Fitting a nanobody to a greasy patch among acids

A surface that mixes oily side chains with carboxylates poses an awkward chemical problem: a binder has to cover the grease without stripping water from charges it cannot pair. The target here, a Dabb family protein from a Planctomycetota bacterium, presented such a surface across its helices and neighboring strands.

Target sequence: MSLEPFHHIVLFRVREGITLERVRRAREALAALVETLPGVRDFTVTENIAKEHDGYKLALISSFEDKRAYDIFARHPESMAVLEEFMSEVAEDHLVVQGSGS

Starting nanobody: QVQLVESGGGLVQPGGSLRLSCAASGFISSNTVMGWYRQAPGKQRELVARFYGEGYTYYADSVKGRFTISGDNAKNTVYLQMNSLKPEDTAVYYCNAREPEDVFSKDSTNYWGQGTQVTVSS

Structure prediction before any mutation:
Amino acid sequence: MSLEPFHHIVLFRVREGITLERVRRAREALAALVETLPGVRDFTVTENIAKEHDGYKLALISSFEDKRAYDIFARHPESMAVLEEFMSEVAEDHLVVQGSGS
Amino acid sequence: QVQLVESGGGLVQPGGSLRLSCAASGFISSNTVMGWYRQAPGKQRELVARFYGEGYTYYADSVKGRFTISGDNAKNTVYLQMNSLKPEDTAVYYCNAREPEDVFSKDSTNYWGQGTQVTVSS
């Protein structure tokens, strides 16, 4: 019934001293995973190049066919392991934006 | 109501091994992840290892290569094999079960065991 994509965006503040290599490993693991998952439309982890970013230097920008596709991703054991390590060791904090719509 | 029952702690010499077990009773959702924390006297409780599923685990740097976490989903049980134990591993080890809505949730339900003492001394 729903034809609207589900959008999921996360902005991260990164702890001091964290290398781009550490971030790249997490990005690559997530990218490989999402290629095997159903309903992922777009999935990108990118540097925030805006001059005024209030410390939010990194963004996960993604969209899914619907909320169920998002839930499969967000609850997948590999997603949870990679992101838990990222949240505990790399991210200082994060802000989630979610919505449905074109 | 969820209860966590821990076992396997004790006194061991440096270089020795111990295996901790934790079984959850009561209803556990499929989103629940189990793991181990530890707390030494005067220190903050720290995450040691967490089990997300077969082949998907987390380890603190201080225990990588020495500790192995595993799980048995049929029994709602998680194990921590601790090898090459050092005096600095001395702590109360707590089993934890965390039930978030998803990996990005800041709100989650946490269940804790009573703790089991691990002491590494000659």

Numbering runs sequentially along each chain, without an antibody scheme. All structures and outcomes here were computed from models of the interface, and none was measured. Each step changed the best design so far, the baseline, and was compared with it.

Step 1 combined Y52K in the nanobody's CDR2 loop with K106S in CDR3. Y52 had rested against the target's P77, M80, A81 and E84, and K106 against its H94. The variant ranked worse and had no reliable binding pose. Lysine may have been a poor substitute for a broad ring, though the shortening at 106 could also have mattered.

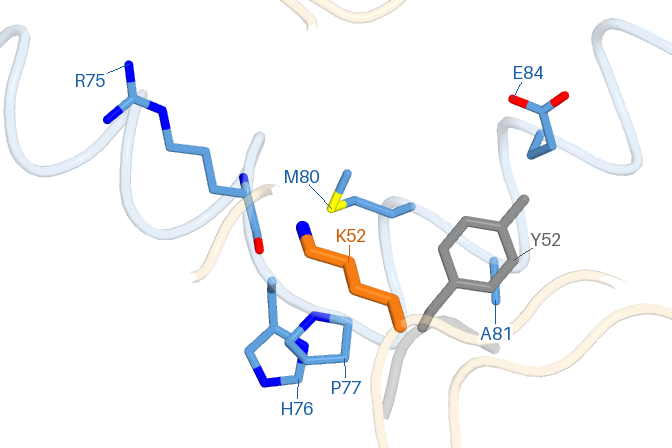
Y52K overlaid on the baseline pose near target P77, M80 and E84, with the old side chain gray, the new one orange and target residues blue. Dashes in these pictures mark polar contacts in a single prediction; the description keeps to bonds found in a majority of the models.

Step 2 made Y56N and Y58R in CDR2. Y56 had touched target P77 and E78, while Y58 lay against E85 and hydrogen-bonded to E89. The pair was predicted to be advantageous and became the baseline. N56 kept the same neighbors, R58 stayed on E85 without the E89 bond, and the binder's V103 gained contact with E84. A positive charge plausibly suited this acidic stretch.

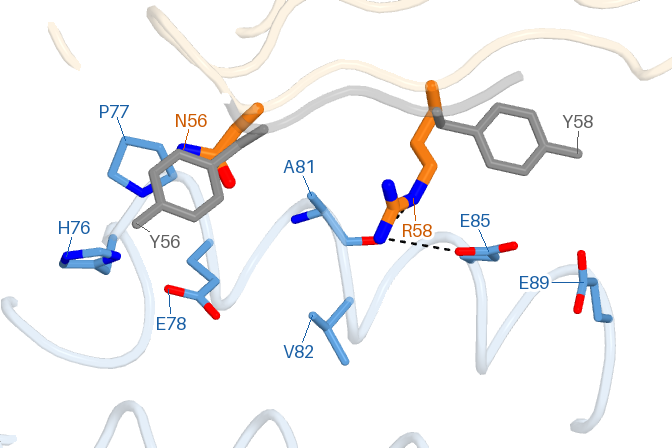
Y56N and Y58R beside target P77, E78, E85 and E89.

Step 3 tried E101D and V103L in CDR3, where E101 grazed target R75 and V103 nestled against M80, L83 and E84. This ranked far worse, and the model could not place the binder with confidence. Both changes preserved chemical character, which suggests that side-chain length or shape mattered here.

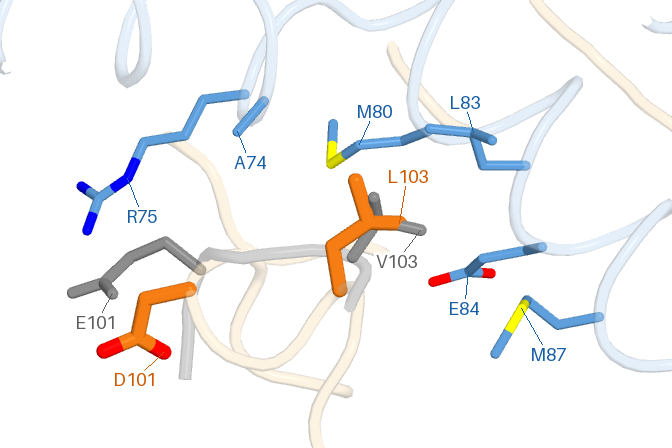
E101D and V103L near target R75, M80 and L83.

Step 4 paired D102E with F104P. D102 had hydrogen-bonded to target Y70 and touched A74. F104 had sat among H8, V10, F73, L83 and M87, its backbone bonded to H94. A much weaker binder was expected, with no dependable pose. Proline lacks both the aromatic ring and a backbone NH, making it the likelier culprit.

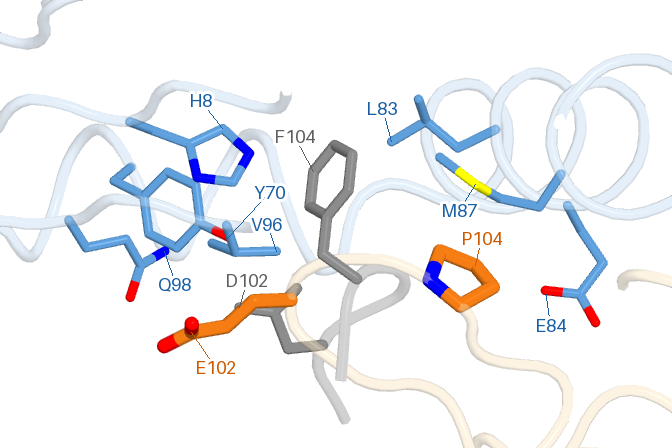
D102E and F104P with target H8, Y70, L83 and M87.

Step 5 brought R50L and G53F to CDR2. R50 had formed a salt bridge with target E84, and G53 just brushed P77. The changes were predicted to be severely damaging and left the pose uncertain. Leucine cannot pair with a carboxylate, and phenylalanine may not have fitted in a glycine's space.

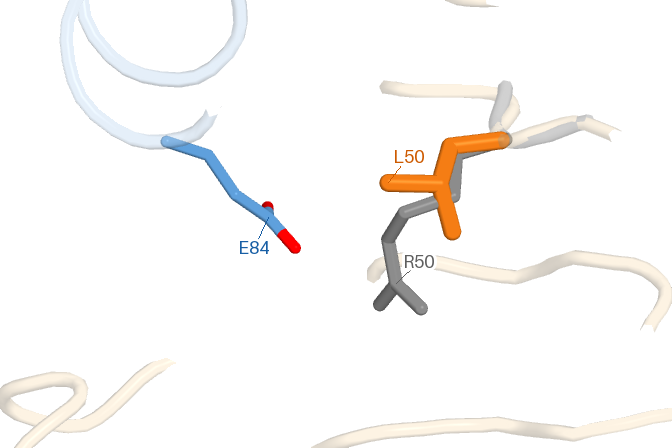
R50L overlaid on the baseline pose beside target E84.

Step 6 joined N31L in CDR1 to N56R. The asparagines had contacted target R75 and the P77–E78 pair, respectively. The result ranked far worse, without a trustworthy pose. Arginine near E78 looked complementary on paper, and the earlier contacts did not explain the loss.

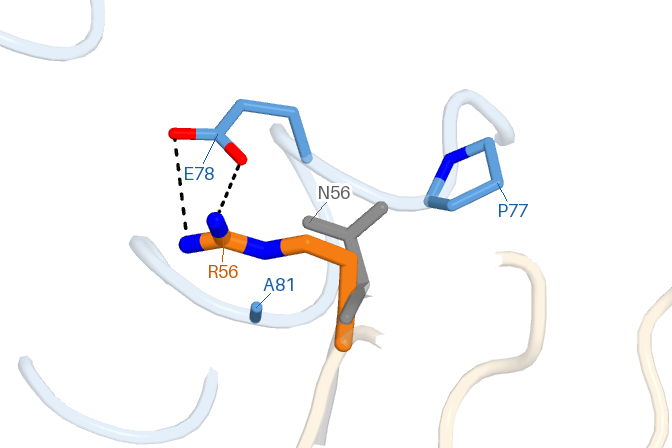
N56R near target P77, E78 and A81.

Step 7 made R98T, D102M and K106E in CDR3. In the baseline, R98 paired with target E84, D102 bonded to Y70, and K106 paired with D93 while bonding to the H94 backbone. The prediction was a far weaker binder with no settled pose. Losing these polar partners, and pointing an acid toward D93, probably contributed.

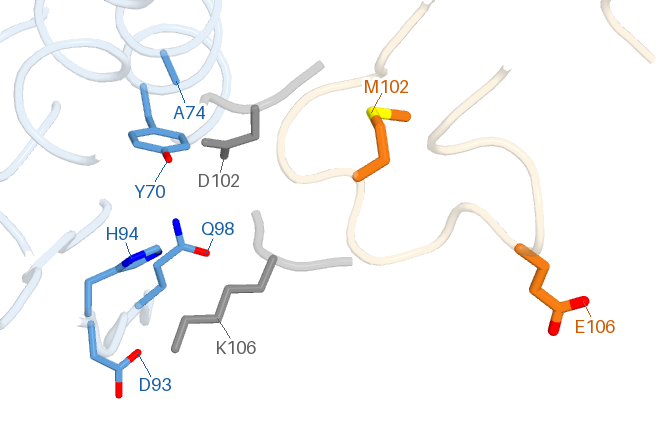
D102M and K106E overlaid on the baseline pose near target Y70, D93 and H94.

Step 8 combined Y52F with the reversion R58Y. Y52 now hydrogen-bonded to target E84 as well as covering the helix, and R58 lay against E85. The variant ranked far worse and could not be placed reliably. Removing a hydroxyl and a positive charge may have left those glutamates poorly partnered.

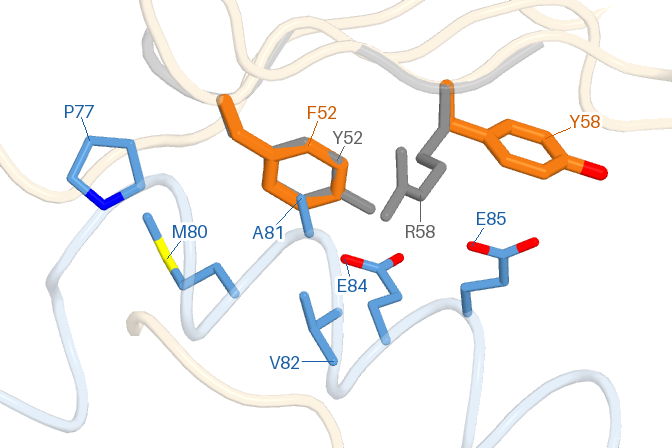
Y52F and R58Y overlaid on the baseline pose along target M80, E84 and E85.

Step 9 tested N31S and V103I, where N31 touched target R75 and V103 met M80, L83 and E84. This was expected to be a weaker binder. I103 kept the valine's neighbors, whereas S31 scarcely reached R75. Either that thinner contact or the extra bulk at 103 could have been responsible.

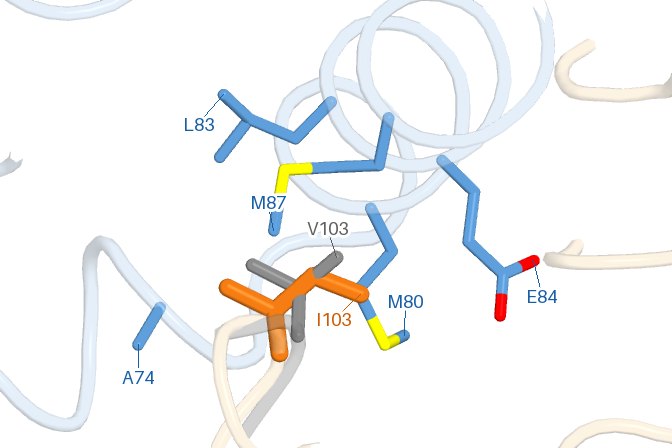
V103I among target M80, L83 and E84.

Step 10 introduced R98P, D102E and K106I, replacing the partners of target E84, Y70 and D93, respectively. The set was predicted to be heavily damaging, and no convincing pose emerged. Neither proline nor isoleucine could maintain a salt bridge, and proline may also have bent the loop.

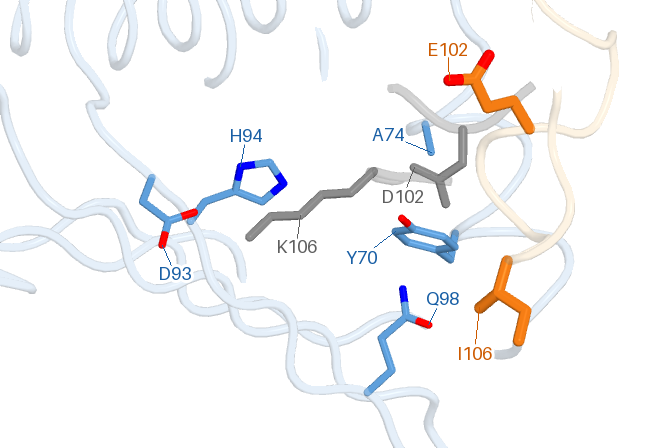
D102E and K106I overlaid on the baseline pose near target Y70, D93 and H94.

Step 11 made E101R and D102G. E101 had only skimmed target R75, while D102 held Y70 and touched A74. The design ranked far worse, its pose unresolved. Arginine could have repelled R75, and glycine offered Y70 no side chain.

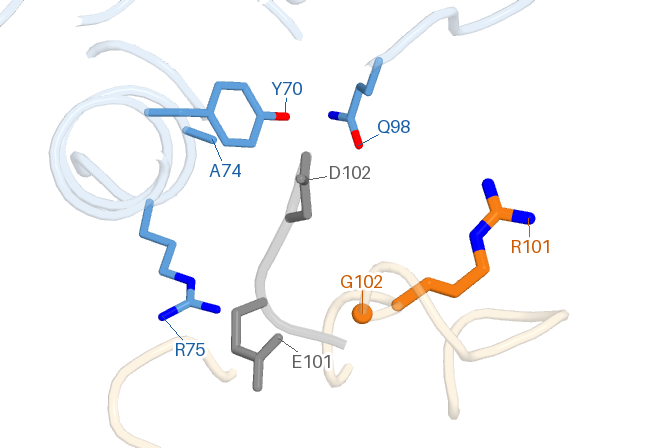
E101R and D102G overlaid on the baseline pose near target Y70, A74 and R75.

Step 12 made P100K and D107I at CDR3 positions that had no consistent contact with the target. The variant ranked far better and took over as the baseline. K100 formed a salt bridge with target E84, and the binder's F104 gained contact with Y70, while I107 made no lasting contact. The new ion pair was the most visible explanation, although removing a proline or a negative charge may also have helped.

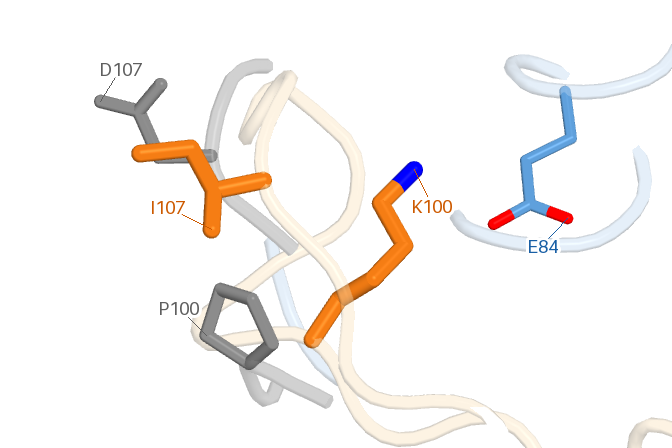
P100K and D107I with target E84.

Step 13 tried N56D and R58K. N56 had lain against target P77 and E78, and R58 by now touched A81 and formed a salt bridge with E85. A much weaker binder was expected, and the pose was unreliable. Aspartate probably sat badly beside E78, and lysine may not have reproduced arginine's reach.

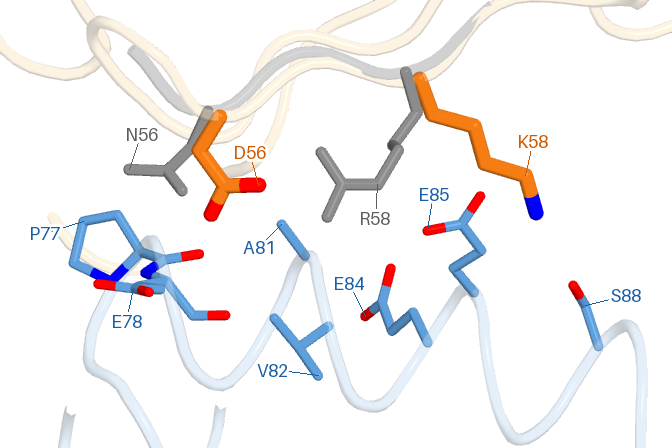
N56D and R58K overlaid on the baseline pose near target E78, A81 and E85.

Step 14 combined Y52H and G53Y. Y52 had covered target P77, M80 and A81 and bonded to E84, with G53 at the fringe of P77. These changes were predicted to be very damaging and yielded no firm pose. The smaller ring may have covered less helix, or the new tyrosine may have crowded it.

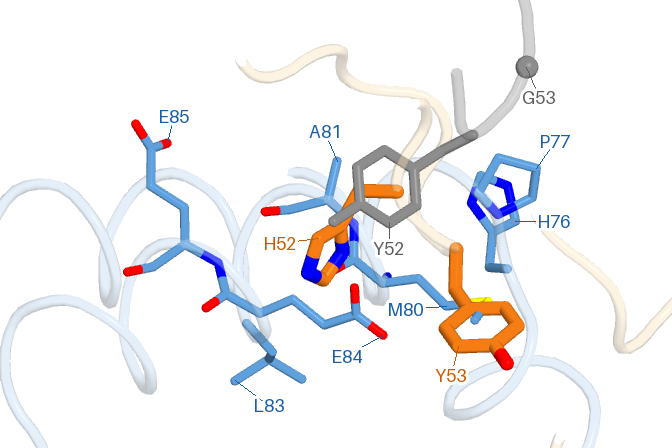
Y52H and G53Y overlaid on the baseline pose near target P77, M80 and E84.

Step 15 made Y52W, D102S and K106Y, altering the binder's hydrogen-bond partners for target E84, Y70 and H94. It ranked far worse, with no credible placement. Tryptophan lacks tyrosine's hydroxyl and Y106 had no charge to offer D93, but the individual costs could not be separated.

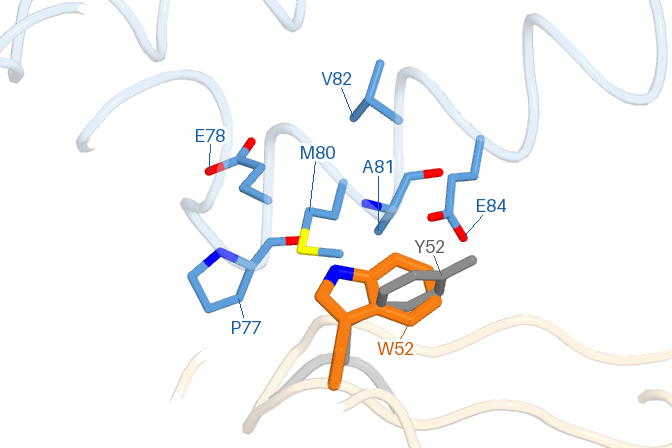
Y52W overlaid on the baseline pose near target P77, M80 and E84.

Step 16 paired R98K with D102E, at the salt bridge to target E84 and the hydrogen bond to Y70. The design ranked worse. Both interactions survived, but position 102 no longer touched A74. The binder's V33 also lost M80, and backbone bonds from E101 to R75 and from V103 to A74 disappeared. The longer acid may have nudged the loop off the helix.

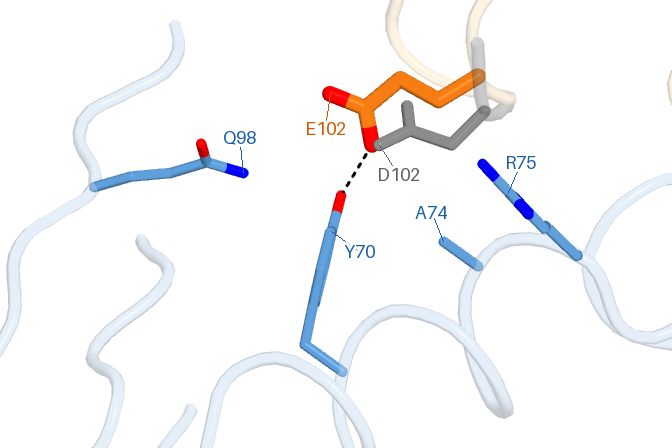
D102E near target Y70, A74 and R75.

Step 17 made V33N in CDR1, with R98E and T109I in CDR3. V33 had touched target M80, R98 had paired with E84, and T109 had no stable contact. The combination was expected to be a stronger binder and became the baseline. N33 only grazed M80, I109 made no steady contact, and E98 put a like charge near E84, as D102 now did near target D71. The binder's R58 gained E84 and F104 gained A74, while V103 lost E84. These contacts did not readily explain the improvement, though R50 and K100 may have made R98 dispensable.

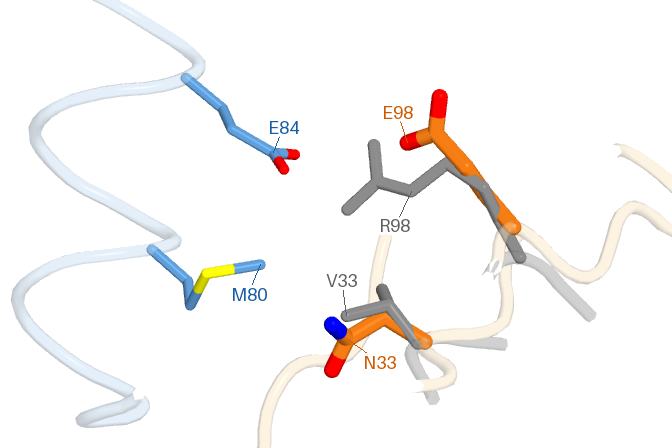
R98E and V33N beside target M80 and E84.

That design was the best overall and ranked far better than the start, with a confidently predicted interface. It carried V33N, Y56N, Y58R, R98E, P100K, D107I and T109I.

Final nanobody: QVQLVESGGGLVQPGGSLRLSCAASGFISSNTNMGWYRQAPGKQRELVARFYGEGNTRYADSVKGRFTISGDNAKNTVYLQMNSLKPEDTAVYYCNAEEKEDVFSKISINYWGQGTQVTVSS

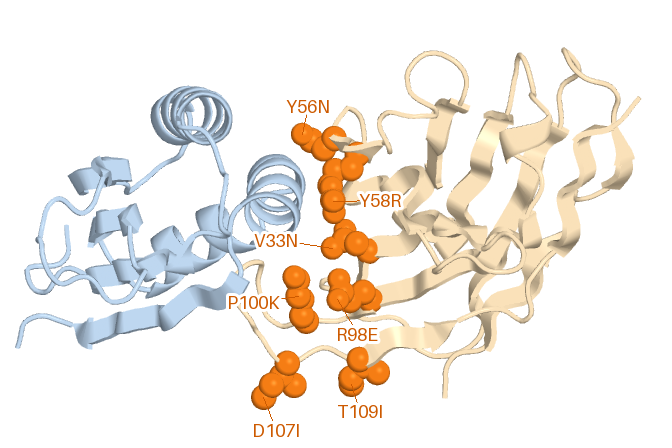
The whole final complex, with the target pale blue, the binder pale orange and side chains that differ from the start as orange spheres.

For this target, the predictions favored a hydrophobic center with polar partners around it. In the binder, that meant a compact valine at 103 against target M80 and L83, and an aromatic F104 among V10, L60, F73 and L83. Y52 supplied a ring for the helix and a hydrogen bond to E84. Positive side chains at 50 and 100 paired with E84, R58 lay beside E85, and K106 paired with D93. A short acid at 102 suited Y70, and a neutral asparagine at 56 suited P77 and E78.

The predictions argued against bulk at 53 or 103, a charge at 56, proline at 104, and replacing Y52, D102 or K106. Because changes always came in groups, these remain inferences. Charge matching was also an incomplete guide, since the best design held an acid at 98 close to the target's E84.